A leucine sits on a loop of 3-aminobutyryl-CoA deaminase with a lysine on one side and an arginine on the other, an oily side chain between positive charges. This enzyme is our target, and the binder is a helical miniprotein of 70 residues.

Target sequence: MNAVTAQLRIRIGQEEAHYGGELVDGARLLRLFGDLVTEITIRTDGDEGLLAEYSEVRFTAPVRPGDFIEATAQLVRSTKLRRFVALEARKVIASCDTSPSAAQPLAEPITVCTANAVTVVPKPKRSSPPDSSRHRSDKDTVLTGGR

Starting binder: MKLTKKQLKIVLSYFLFNYHRDGGSASLMASPENTEELEDAILKILDEFERRYPTNPVEIFEELLKEYAE

In silico complex, binder last:
Amino acid sequence: MNAVTAQLRIRIGQEEAHYGGELVDGARLLRLFGDLVTEITIRTDGDEGLLAEYSEVRFTAPVRPGDFIEATAQLVRSTKLRRFVALEARKVIASCDTSPSAAQPLAEPITVCTANAVTVVPKPKRSSPPDSSRHRSDKDTVLTGGR
Amino acid sequence: MKLTKKQLKIVLSYFLFNYHRDGGSASLMASPENTEELEDAILKILDEFERRYPTNPVEIFEELLKEYAE
Repeated sequence: MNAVTAQLRIRIGQEEAHYGGELVDGARLLRLFGDLVTEITIRTDGDEGLLAEYSEVRFTAPVRPGDFIEATAQLVRSTKLRRFVALEARKVIASCDTSPSAAQPLAEPITVCTANAVTVVPKPKRSSPPDSSRHRSDKDTVLTGGR
Repeated sequence: MKLTKKQLKIVLSYFLFNYHRDGGSASLMASPENTEELEDAILKILDEFERRYPTNPVEIFEELLKEYAE
């Protein structure tokens, strides 16, 4: 069974700075996580779902304008109506303070935020099988809600 | 089956999420009181409402909530 994952990479713009122009609000990272969780739910259920909860949100290193952030999501557990997602954001290129435009790729990415999320998914549809021609292999199914 | 008032709010939240786009209370649906056993019951309830009342399941939920809200 293949893991269900999602990934985004962004560059943090100068307009994202809040605390006197030098730091980026952690809420920006949660916005990235929301997009990733939506992608996970689309992949598992064909529906965007409803983000119901973040938990254990930890900001573990500062983020500055000019940083490149790579965020990942992994489905870690499912029930019939809920999906549980682990989230991590890492700095992969760091802006440098040696000059206004200097930056450095990091050999070891630095974790800047982790969290867990819960989404809820709708009841599976009961209509005619929309993918009746679909191959029914024994082990391609991720556990999903419904049925 | 007898549900507590809180469990009924969870069921209503899933009903609204499935049929009315309002989504109900996301925090209730994520709460520890929403056990996997309750999820099984929710699915059976929603399936039964779709079979009995395919055109207006919302009105049936409202009548049931009145009965259990005493």

That leucine is the target's Leu81. Nearby lie a hydrophobic strand surface, including Leu50 and Val120, and a basic loop carrying Lys123 and Arg126. Each mutant is built from the reference, the best design so far, and compared with it. All structures and outcomes here are model predictions, and experiments might disagree.

## Position 43

With isoleucine in place of Leu43, in the binder's third helix, the mutant is superior by the score. The side chain still rests on the target's Lys80 and Leu81 but trades Lys123 for Pro124. Elsewhere, binder Glu50 gains a salt bridge to target Arg126, while binder Asn18 loses touch with target Pro122. The branched shape may fit better between the loops. This becomes the reference.

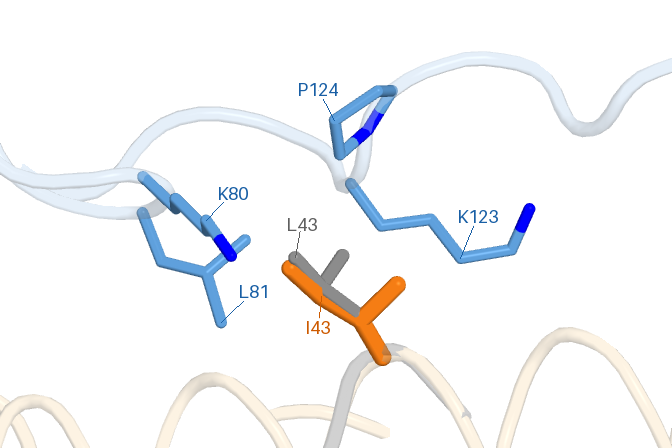
Isoleucine (orange) in place of Leu43 (gray), with the target's Lys80, Leu81, Lys123 and Pro124 in blue. In every panel, a dashed line is a polar contact in that particular model; the text goes by what most predictions agree on, which may be fewer bonds.

## Positions 50 and 51

Aspartate in place of the binder's Glu50, together with leucine in place of Arg51, is far inferior by the score. Glu50 had paired with the target's Lys123 and Arg126, whereas Arg51 only grazed Arg126. The shorter acid may fall short of those charges, but the mutant has no reliable pose to check, and either substitution could be responsible.

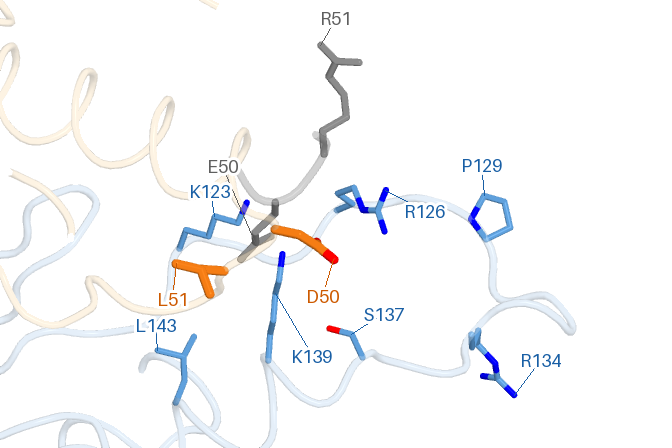
Asp50 and Leu51, with target residues including Lys123 and Arg126.

## Positions 29, 34 and 57

Leucine in place of Met29, methionine in place of Asn34 and tyrosine in place of Pro57 are together predicted to stabilize the complex. In the second helix, Leu29 stays on target Val120 and adds a hydrogen bond from its backbone to Arg82. In the following loop, Met34 keeps its hold on Arg82 and also covers Leu81, a natural partner for a nonpolar chain. Position 57 has no lasting target contact before or after.

The binder's Tyr14 also gains hydrogen bonds to the backbone of target Val121 and Lys123. No substitution can be credited alone, and all three enter the reference.

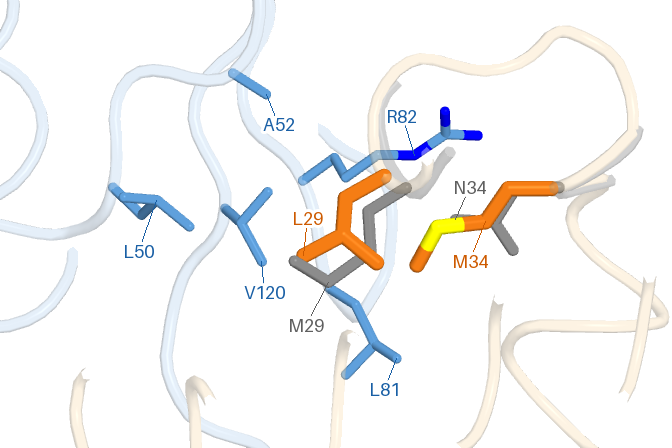
Leu29 and Met34 beside the target's Leu50, Ala52, Leu81, Arg82 and Val120.

## Positions 14 and 39

A mutant with phenylalanine in place of Tyr14 and valine in place of Glu39 is far inferior by the score. Phenylalanine lacks the hydroxyl available for bonding to the target backbone. Valine cannot reproduce Glu39's hydrogen bonds to target Thr79 and the backbone of Lys80 and Leu81, or its salt bridge to Arg82. Both losses are plausible causes, though no trustworthy pose emerges.

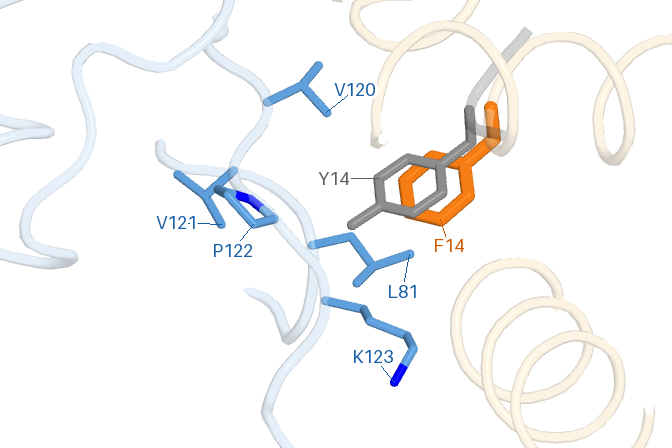
Phe14, laid onto the earlier pose, near the target's Leu81 and Val120 through Lys123.

## Positions 40 and 42

Glutamine in place of Asp40, with tyrosine in place of Ile42, is predicted to destabilize the complex. Neutral Gln40 touches target Lys80 without the former salt bridge. Tyr42 lies on Leu81 as isoleucine did, but binder Tyr14 loses its backbone partners. Perhaps the larger ring disturbs the packing around Leu81, although the substitutions are not tested separately.

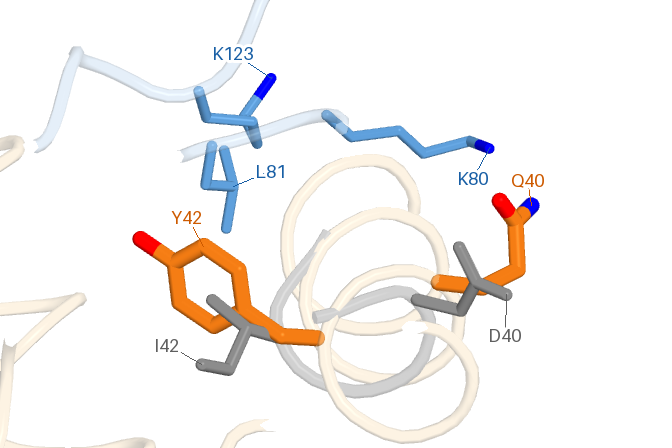
Gln40 and Tyr42 with the target's Lys80, Leu81 and Lys123.

## Positions 29 and 40

The score is about level with tyrosine in place of both Leu29 and Asp40. Tyr29 extends to target Leu50 as well as Val120, while binder Ala30 loses target Ala52 and Val118. Tyr40 leans on Lys80 with no charge pairing, which suggests that this salt bridge is dispensable. The reference stays.

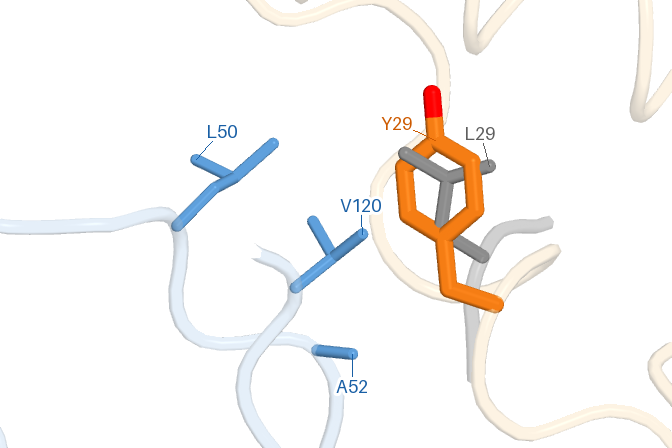
Tyr29 with the target's Leu50, Ala52 and Val120.

## Position 30

Valine in place of Ala30 makes little difference to the score. It meets the same target strand residues, Ala52, Glu53 and Val118, and the bond from binder Leu29's backbone to Arg82 drops out. The extra bulk seems to fit without finding new partners, so alanine is kept.

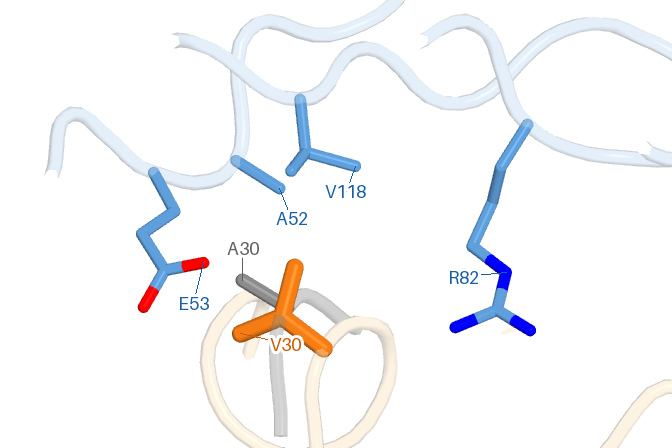
Val30 against the target's Ala52, Glu53, Arg82 and Val118.

## Position 27

Putting tyrosine in place of Ser27 gives a mutant that is inferior by the score. The serine only brushed target Ala52, and the ring finds no stable partner. Nearby, binder Leu29 loses its bond to Arg82 and Ala30 leaves Val118. Each loss also occurs in a mutant that scores level, so the contacts leave this result largely unexplained.

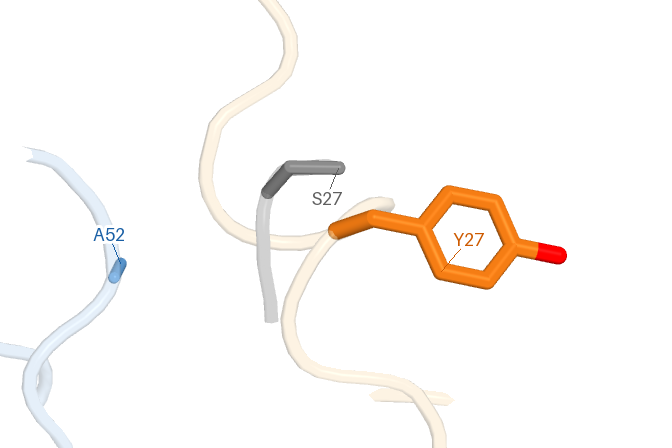
Tyr27 and the target's Ala52.

## Position 34

Tryptophan in place of Met34 is predicted to destabilize the complex. It retains the contacts with target Leu81 and Arg82 and even reaches Val120, while binder Leu29 and Ala30 lose the same contacts as in the previous mutant. A rigid, bulky ring may fit less comfortably here than flexible methionine, despite touching more of the target.

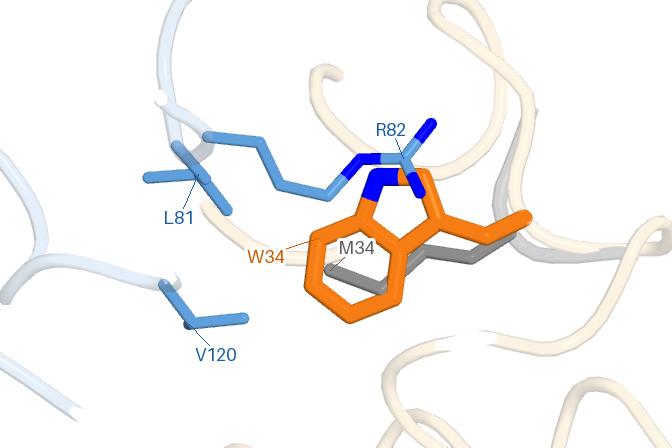
Trp34 beside the target's Leu81, Arg82 and Val120.

## Position 14

With asparagine in place of Tyr14, in the first helix, the design is inferior by the score. Tyrosine packed against target Leu81, Val120 and Lys123 while bonding to the backbone of Val121 and Lys123. Asparagine hardly reaches Leu81 and Val120, and those bonds disappear. Polarity alone is apparently insufficient without the ring's length and surface.

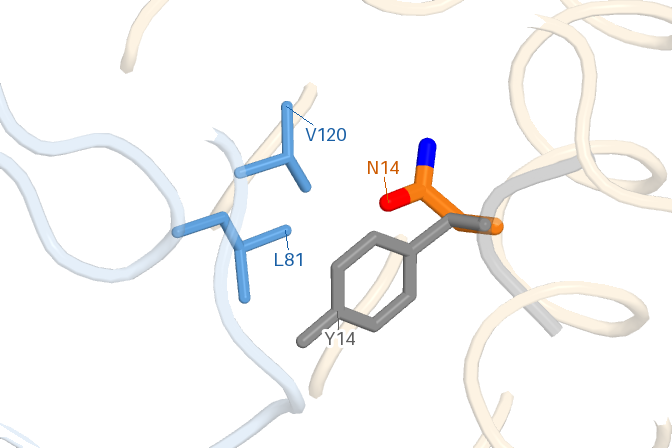
Asn14 with the target's Leu81 and Val120.

## Positions 26 and 29

Proline in place of Ala26, paired with tyrosine in place of Leu29, leaves predicted stability essentially unchanged. Proline sits on target Leu50 as alanine did, suggesting that either small nonpolar residue serves. Tyr29 touches Ala52 and Val120, while binder Ala30 gives up Ala52 and Val118. Neither substitution is kept.

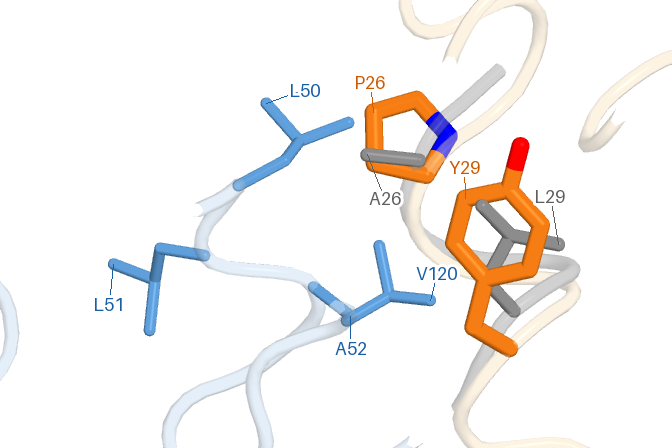
Pro26 and Tyr29 near the target's Leu50, Leu51, Ala52 and Val120.

## Position 43 again

Glutamine in place of Ile43 is predicted to destabilize the complex. It keeps target Pro124 but lets go of Lys80 and Leu81, which both leucine and isoleucine contacted. A polar amide is probably a poor match for leucine and the hydrocarbon stem of lysine.

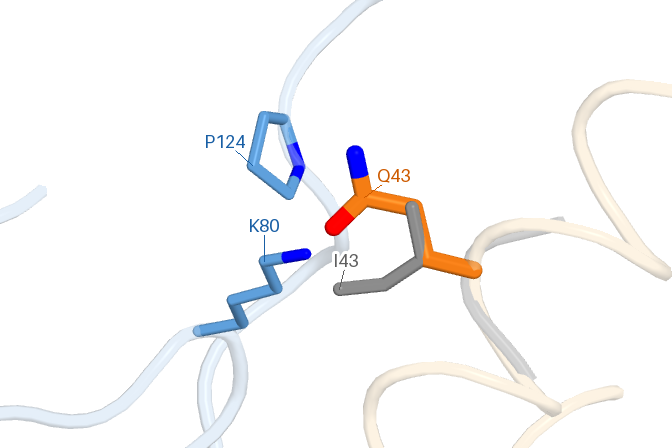
Gln43 with the target's Lys80 and Pro124.

## Positions 17 and 39

The mutant with serine in place of both Phe17 and Glu39 is far inferior by the score. Phe17 covered the target's Gly49, Leu50, Val120, Val121 and Pro122, whereas serine scarcely meets Leu50 and Val120. Ser39 still touches Leu81 but loses glutamate's hydrogen bonds and salt bridge. A hydrophobic anchor and a polar one vanish together, so their shares are unknown.

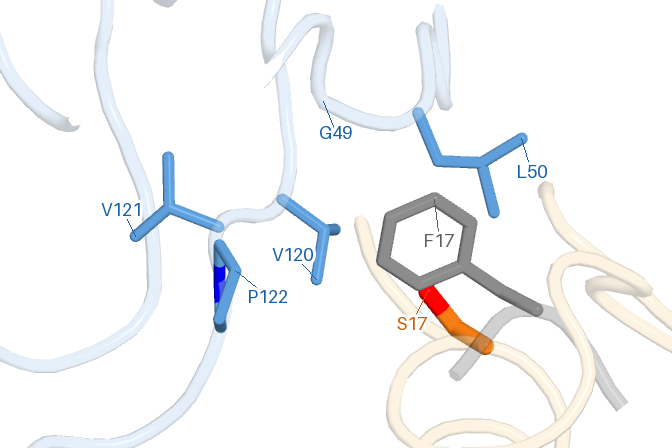
Ser17 facing the target's Gly49, Leu50, Val120, Val121 and Pro122.

## Position 29

On its own, tyrosine in place of Leu29 is neither superior nor inferior by the score. The contact with target Val120 and the backbone bond to Arg82 persist, while binder Ala30 again loses Ala52 and Val118. The ring appears to be tolerated without adding anything, and leucine stays.

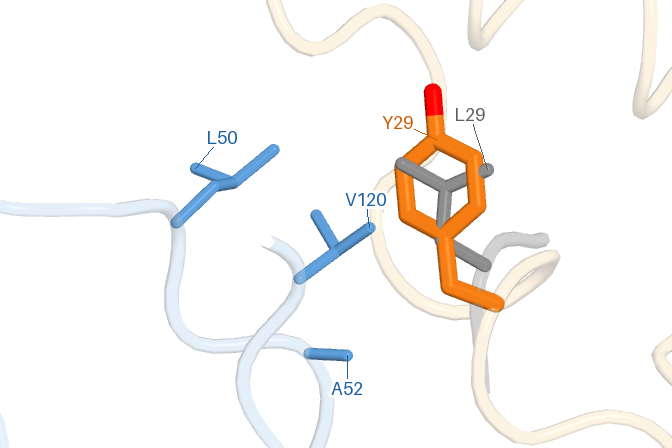
Tyr29 alongside the target's Leu50, Ala52 and Val120.

## Positions 18 and 46

Glutamine in place of Asn18, combined with methionine in place of Leu46, is predicted to stabilize the complex. Gln18 preserves the hydrogen bond to the backbone of target Lys123 and adds packing on Pro122, plausibly through its extra methylene. Met46 lies against Lys123 as leucine did. Either could supply the gain, and both join the reference.

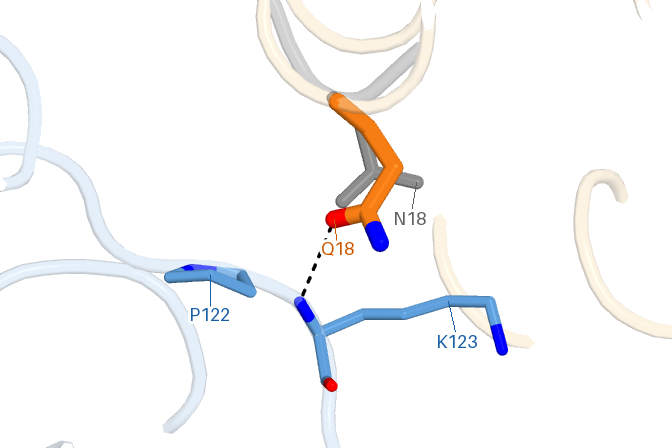
Gln18 beside the target's Pro122 and Lys123.

## Positions 39 and 47

With aspartate in place of Glu39 and arginine in place of the binder's Asp47, the mutant is far inferior by the score. Asp39 keeps the charge but retains only the contact with target Leu81, apparently too short for the polar network. Arg47 bonds to the backbone of target Pro124, but forfeits the salt bridge to Lys123 and brings positive charge near Arg126. Binder Glu50 also loses its pairing with Arg126. Both substitutions may contribute.

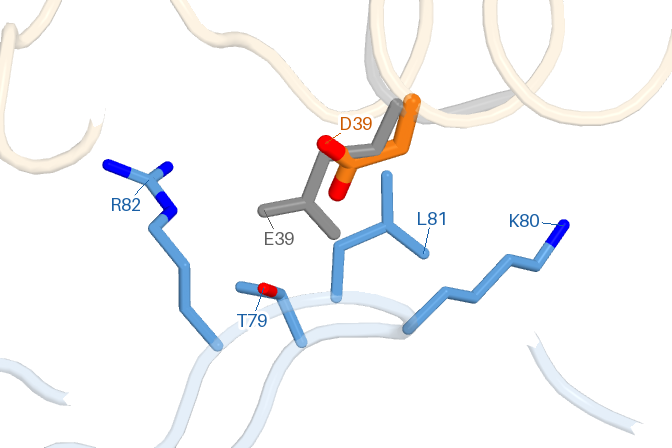
Asp39 with the target's Thr79, Lys80, Leu81 and Arg82.

## What the target wants

The best design carries Gln18, Leu29, Met34, Ile43, Met46 and Tyr57. It is far superior to the start by the score, and its interface is predicted with confidence.

Final binder: MKLTKKQLKIVLSYFLFQYHRDGGSASLLASPEMTEELEDAIIKIMDEFERRYPTNYVEIFEELLKEYAE

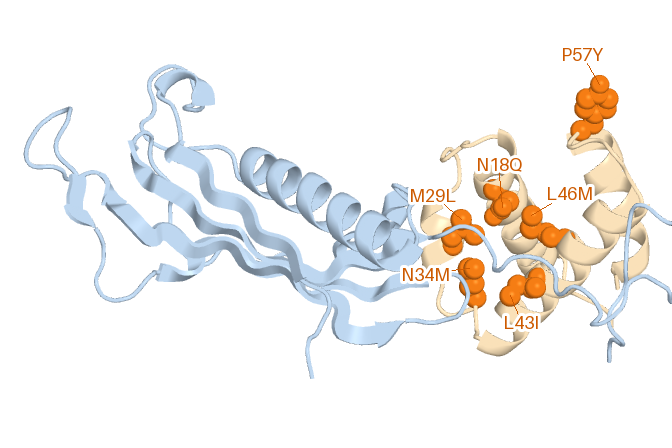
The final complex, with the target pale blue, the binder pale orange and the substituted side chains as orange spheres.

The predictions favor a hydrophobic center. The binder's Tyr14 and Phe17 cover the target's Val120 region, while Met34, Ile42 and Ile43 surround Leu81. Position 14 suits a ring that can also hydrogen bond to the target backbone, and Gln18 bonds to the same loop. Binder positions 26, 29 and 30 are more forgiving, accepting proline, tyrosine and valine respectively.

Around that center, the favored design meets positive charge with acids: binder Glu36 for target Arg77, Glu39 for Arg82, and Asp47 and Glu50 for Lys123 and Arg126. Binder Arg21 pairs with the target's own Asp47. Every mutant that replaces Glu39 fares much worse, though each carries a second substitution.

The predictions argue against asparagine at binder position 14, glutamine at 43, and large rings at 27 or 34. On the weaker evidence of paired substitutions, they also discourage shrinking Phe17, enlarging Ile42, shortening Glu39 or Glu50, and pointing positive charge at the target's basic loop.